The binder covers a mostly β-stranded surface on 6-carboxy-5,6,7,8-tetrahydropterin synthase from a Terriglobia bacterium. The site combines the target's N-terminal strand with a second strand that leads into a short helical stretch.

Target sequence: MFRVTRQYRFAASHRLHAAGLSEEQNRVLYGKCNNPYGHGHNYVVDVSACGPTDERTGRVLDIRLLDQLVARQVLGPFEHRNLNAEVECFESVVPTSENLAAEICRRLKKNWSTAFPGEWPKLEKIRIAETTRNIFEIRTDEIE

Starting binder: SSYYYYYLYYRPSDDGETIQLILGYDDDDDDDDDDIVVAVATKKNGKWTLKITENVPNIRVEIV

Here is the predicted structure of the unmutated complex.
Amino acid sequence: MFRVTRQYRFAASHRLHAAGLSEEQNRVLYGKCNNPYGHGHNYVVDVSACGPTDERTGRVLDIRLLDQLVARQVLGPFEHRNLNAEVECFESVVPTSENLAAEICRRLKKNWSTAFPGEWPKLEKIRIAETTRNIFEIRTDEIE
Amino acid sequence: SSYYYYYLYYRPSDDGETIQLILGYDDDDDDDDDDIVVAVATKKNGKWTLKITENVPNIRVEIV
């Protein structure tokens, strides 16, 4: 079985601020990430799909179909946006790297069969890097 | 809109000891002359190992 990982990049801005906490509690919890004007990151997203070899076709993965799915479900909605203000799911959820990874995984999982209607390939995991020190990985079986 | 197409497929050897992983480059009316062997899996002592033969930006392949 082969795993294919395709890497994508997008720029977005966010603020880490929890509505259920006081202003002081948010400052202590998130530090500089609580800046009320927000701040930007160049996110790196690795999308990993896996599949057996198909003896009939010899194909493992159609990369164009993956790119089209990711462009529509991830890059289009997030690129050059303020995640708090312009992405509906982040109106009530703090756009941490963990929550962003979970949302990306949900969108890809929900729409996977549109791009890949057969049993294979399967979405396995995604990995998001906000910085070299802020990296989060989530598997598709960890998301409902 | 881009007309560049990429698909990943494999080509086993007749003896079953190697597998070529090939990135297909297919535009609207071309043949597959532009295909690139990006990795070769070799079976040694009953174990598969993968050697990357061409680095393609933003794509990584592994045996699992």

The binder's first strand makes backbone hydrogen bonds along target G58 to R64, and its C-terminal segment does the same along target M1 to Q7. All structures and binding effects here come from computation, with none measured.

## Mutant 1: N58->L

N58->L comes out behind the starting design in the prediction. Binder N58, in the loop before the last strand, packs against target Q7 and bonds to its backbone. With leucine, no reliable pose emerges. Asparagine adopts turn conformations that leucine disfavors, which may matter here.

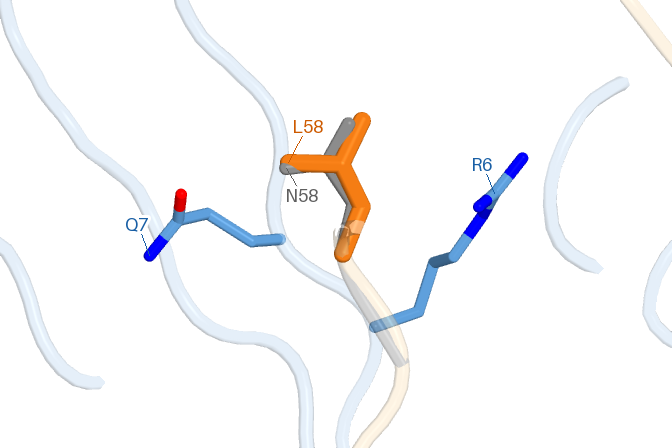
N58->L beside target R6 and Q7, with the old side chain gray, the new one orange and target residues blue. Each close-up shows one of several predicted models, with close polar atoms joined by dashes; the text counts only contacts that most of the models share.

## Mutant 2: Y4->E, L21->E, I59->R

This trio falls behind in the prediction, and its placement is uncertain. Binder Y4 has no steady contact to lose, but L21 rests on target F2 and I59 on target R6. Charge beside the phenyl ring, or arginine facing arginine, could each be costly.

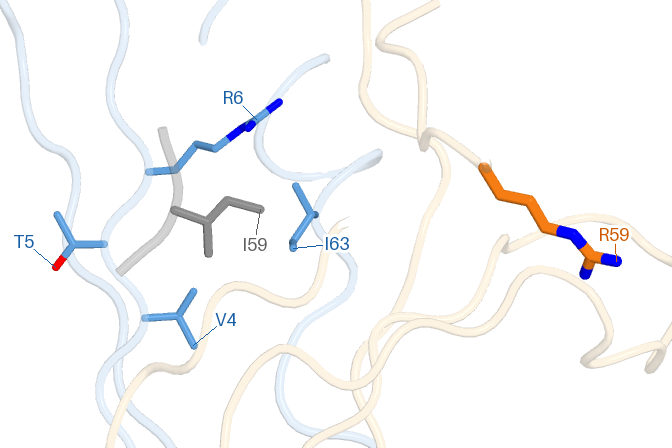
I59->R laid onto the earlier pose, with target V4, T5, R6 and I63.

## Mutant 3: S2->Y, I36->V, I52->Q

The prediction puts this mutant about level with the start, which stays the best design so far. None of these positions holds a steady target contact before or after. Elsewhere, binder L8 picks up target I63 while binder Y10 lets go of target D54.

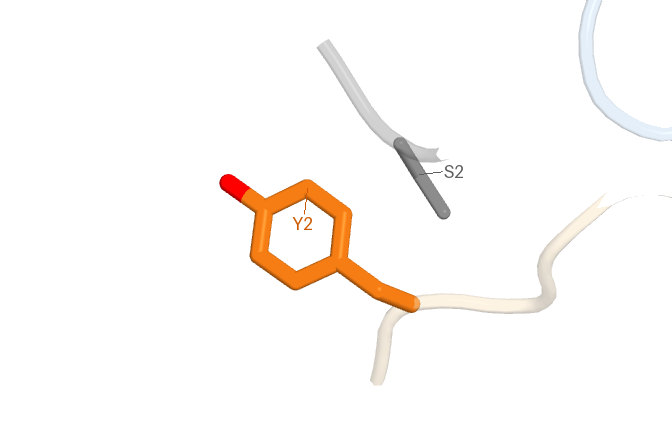
S2->Y, with the old binder laid onto the new pose and no target residue close enough to draw.

## Mutant 4: Y6->K, N58->G, I63->L

These edits come out ahead in the prediction and give the best design so far. Binder K6 keeps the backbone bonds to target I63 and R64, though it loses tyrosine's packing on I63. Binder G58 likewise holds target Q7 through backbone alone, and binder L63 takes over the contact with target F2. Glycine may relax the loop, but the contacts don't explain the gain or single out an edit.

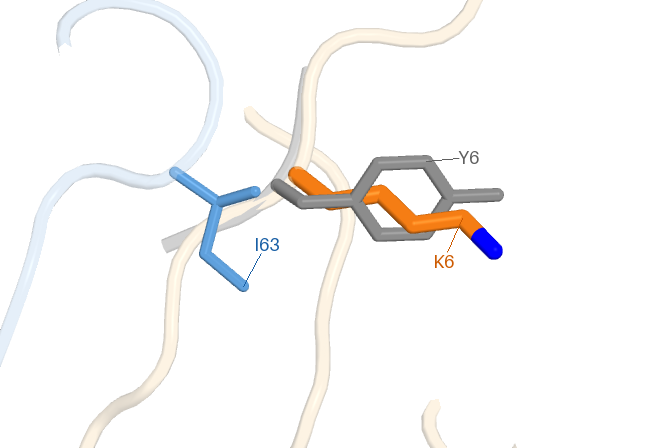
Y6->K next to target I63.

## Mutant 5: L8->K, R60->K, V61->E

This mutant lands far behind in the prediction, without a dependable pose. Binder L8, in the first strand, packs on target V4 and V60, so lysine would bring charge into a hydrophobic patch. In the last strand, binder R60 bonds to the backbone of target T5, and V61 grazes target F2 and R3. Glutamate there may also hurt, being a poorer strand former than valine.

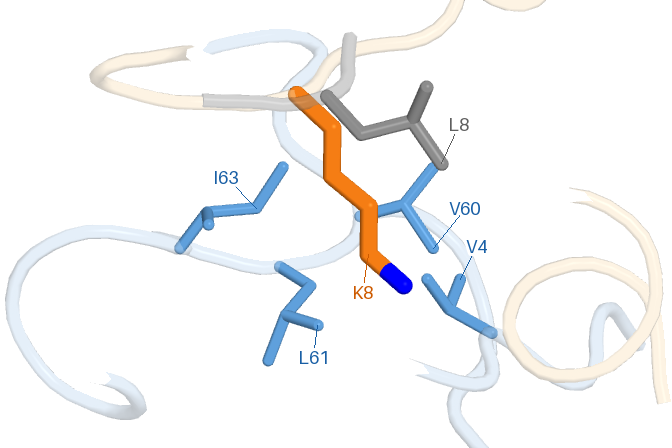
L8->K laid onto the earlier pose, with target V4, V60, L61 and I63.

## Mutant 6: K6->Y, G58->N, E62->P

The prediction places these edits far behind and cannot settle on a pose. The first two restore starting residues, making proline the likeliest cause. Binder E62 holds target R3 by backbone bonding, packing and a salt bridge, and proline has neither the charge nor a backbone NH.

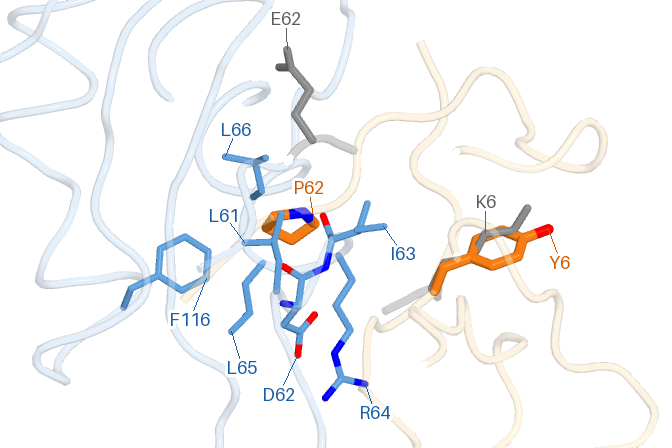
E62->P and K6->Y laid onto the earlier pose, with target residues including L61, D62, I63 and R64.

## Mutant 7: Y10->A, I19->L, R60->K

This combination comes out far ahead in the prediction, and all three edits carry forward. In the first strand, binder A10 still packs on target T53 and bonds to the backbone of target G58, so those contacts need no ring. In the second strand, binder L19 now brushes target F2, while binder K60 keeps the backbone bond to target T5. Binder I59 also regains target R6, lost in mutant 4. Less bulk at position 10 may let the strand seat better, though the edits aren't separated.

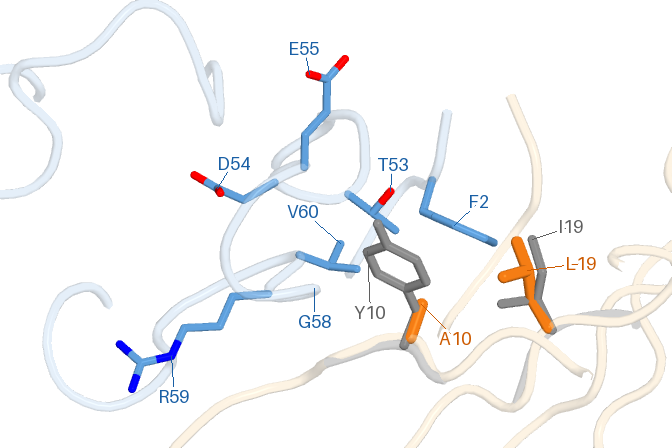
Y10->A and I19->L with target residues including F2, T53, G58 and V60.

## Mutant 8: L21->F, L23->V, E62->D

Here the mutant slips behind in the prediction. Binder F21 keeps target F2 and adds T53, while binder V23 loses leucine's light touch on target I63. Binder D62 retains the backbone bond to target R3 but loses the packing and salt bridge. Aspartate is one carbon shorter, and its reduced reach plausibly contributes.

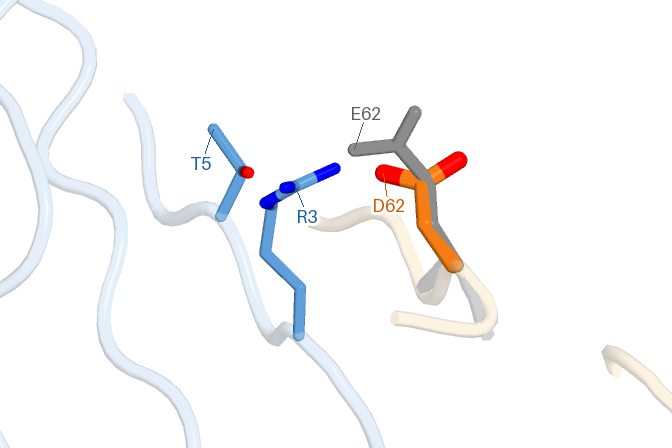
E62->D with target R3 and T5.

## Mutant 9: K6->Q, V61->S, V64->A

These edits finish far behind in the prediction, leaving the pose unresolved. In the best design so far, binder K6 packs on target R64, binder V61 grazes target F2 and R3, and binder V64 packs on both. Losing two β-branched hydrophobic residues could loosen the last strand, although glutamine may share the blame.

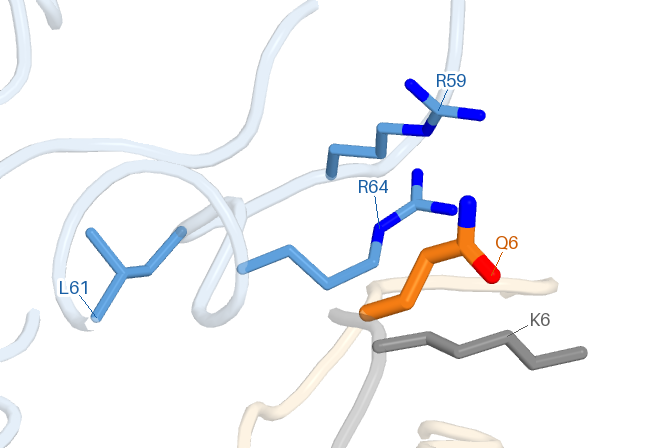
K6->Q laid onto the earlier pose, with target R59, L61 and R64.

## Mutant 10: G24->A

G24->A moves ahead in the prediction and becomes the best design so far. Neither residue at this second-strand position has a steady target contact, though binder V64 recovers packing on target M1. The benefit is presumably indirect, perhaps because alanine stiffens the strand.

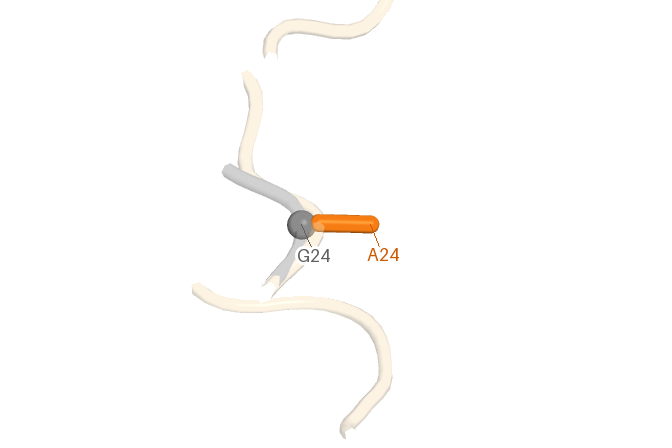
G24->A, with no target residue close enough to draw.

## Mutant 11: L50->P, G58->P, L63->V

In the prediction, this mutant trails far behind and has no trustworthy pose. Binder L50 lightly touches target F2, and binder L63 packs on it, a contact that valine might struggle to reach. One proline could disrupt the fourth strand, and the other the loop that bonds to target Q7.

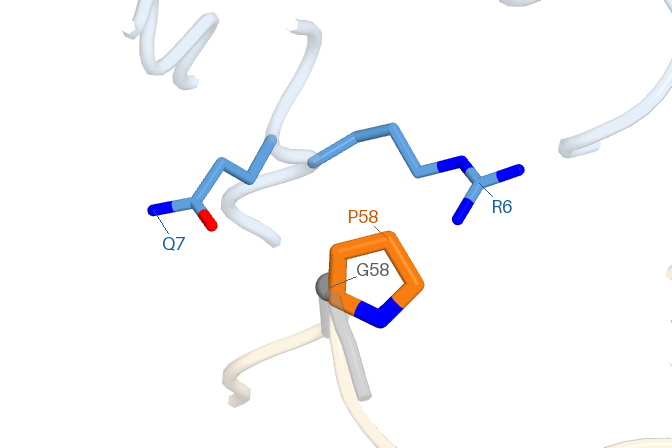
G58->P beside target R6 and Q7.

## Mutant 12: L8->K, L19->Y, L63->Y

The predicted result is far behind, with no clear placement. Lysine again replaces the leucine lying on target V4 and V60, and two tyrosines may crowd target F2, which binder L19 and L63 border. Both mutants with K8 fare badly, which is suggestive, but each includes other edits.

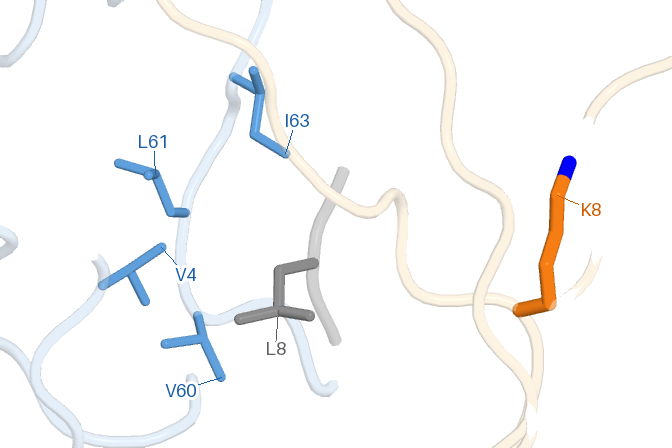
L8->K laid onto the earlier pose, with target V4, V60, L61 and I63.

## Mutant 13: K6->Y

On its own, K6->Y comes out behind in the prediction. Binder K6 packs against target R64 despite their like charges. Tyrosine loses that packing, but bonds to the backbone of both target I63 and R64, where lysine here bonds only to I63. The contacts give no clear reason, though the result suggests that lysine helped mutant 4.

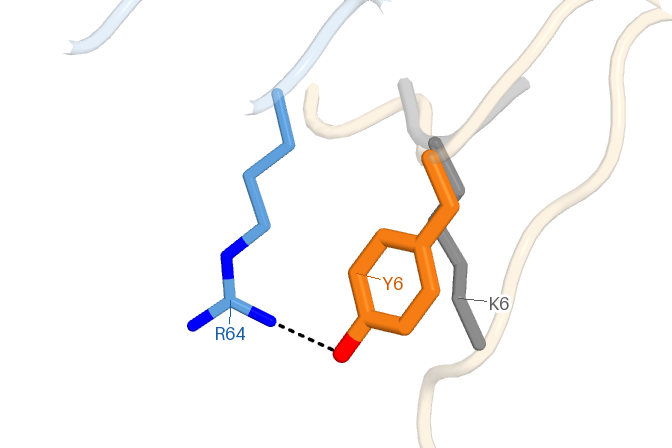
K6->Y next to target R64.

## Mutant 14: K60->R

K60->R is roughly a tie in the prediction, so lysine stays. Both residues bond to the backbone of target T5, and arginine adds packing on it. This suggests that mutant 7 owes its gain to A10, L19 or both, and that K60 isn't what hurt mutant 5.

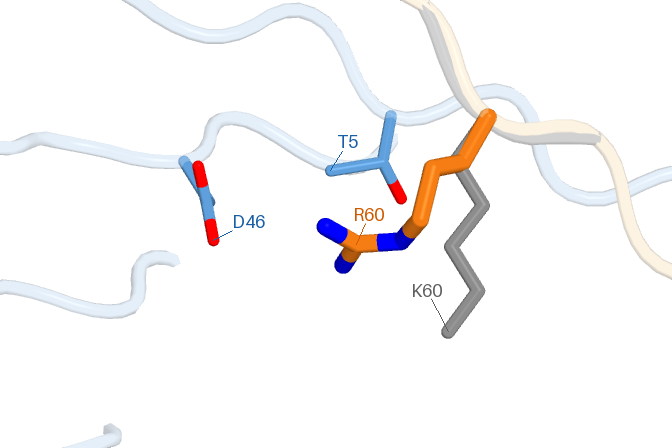
K60->R with target T5 and D46.

## Mutant 15: Y7->E, L21->A, K60->F

The three together drop far behind in the prediction, and no convincing pose forms. Binder Y7 lies against target R59 and D62, so glutamate gives up the ring and could repel D62. Alanine at binder position 21 offers target F2 little surface, and phenylalanine at 60 removes the charge opposite target T5. Any of these could contribute.

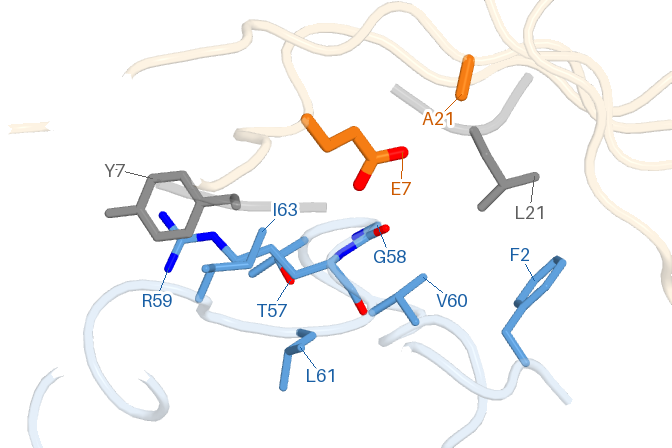
Y7->E and L21->A laid onto the earlier pose, with target residues including F2, R59, V60 and L61.

## Mutant 16: K60->L

K60->L alone ends up far behind in the prediction, with the pose in doubt. Lysine's only steady contact is its backbone bond to target T5, which leucine could also make, so the contacts don't explain the drop. Since arginine is tolerated, the position probably prefers a long, positively charged side chain.

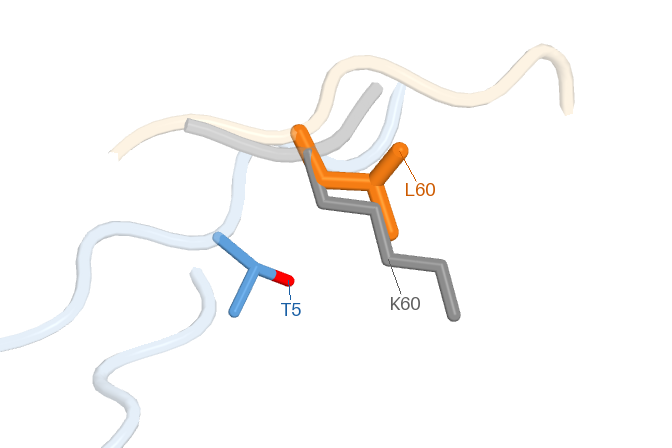
K60->L beside target T5.

## What this target wants

The overall best is mutant 10, carrying Y6->K, Y10->A, I19->L, G24->A, N58->G, R60->K and I63->L. It comes out far ahead of the start in the prediction, with a confidently modelled interface.

Final binder: SSYYYKYLYARPSDDGETLQLILAYDDDDDDDDDDIVVAVATKKNGKWTLKITENVPGIKVELV

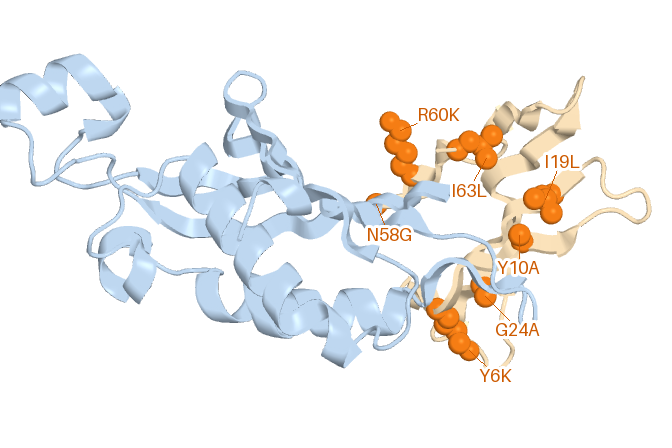
The final complex, with the target pale blue, the binder pale orange and side chains that differ from the start as orange spheres.

The predictions favor keeping both runs of backbone bonds: binder positions 6, 8 and 10 along target G58 to I63, and binder 58, 60, 62 and 64 along target M1 to Q7. They also favor hydrophobic cover, with binder L8 on target V4 and V60, and binder L21, L63 and V64 around target F2. Binder Y7 rests on target R59 and D62, and binder E62 has the length to reach target R3. These preferences, like alanine at 10 and glycine at 58, rest on combined edits.

Single edits give firmer predicted preferences in the binder: lysine over tyrosine at 6, alanine over glycine at 24, asparagine over leucine at 58, and lysine or arginine over leucine at 60. More tentatively, the predictions argue against charge on the hydrophobic patches, proline in the strands or at 58, and smaller side chains at 61 to 64.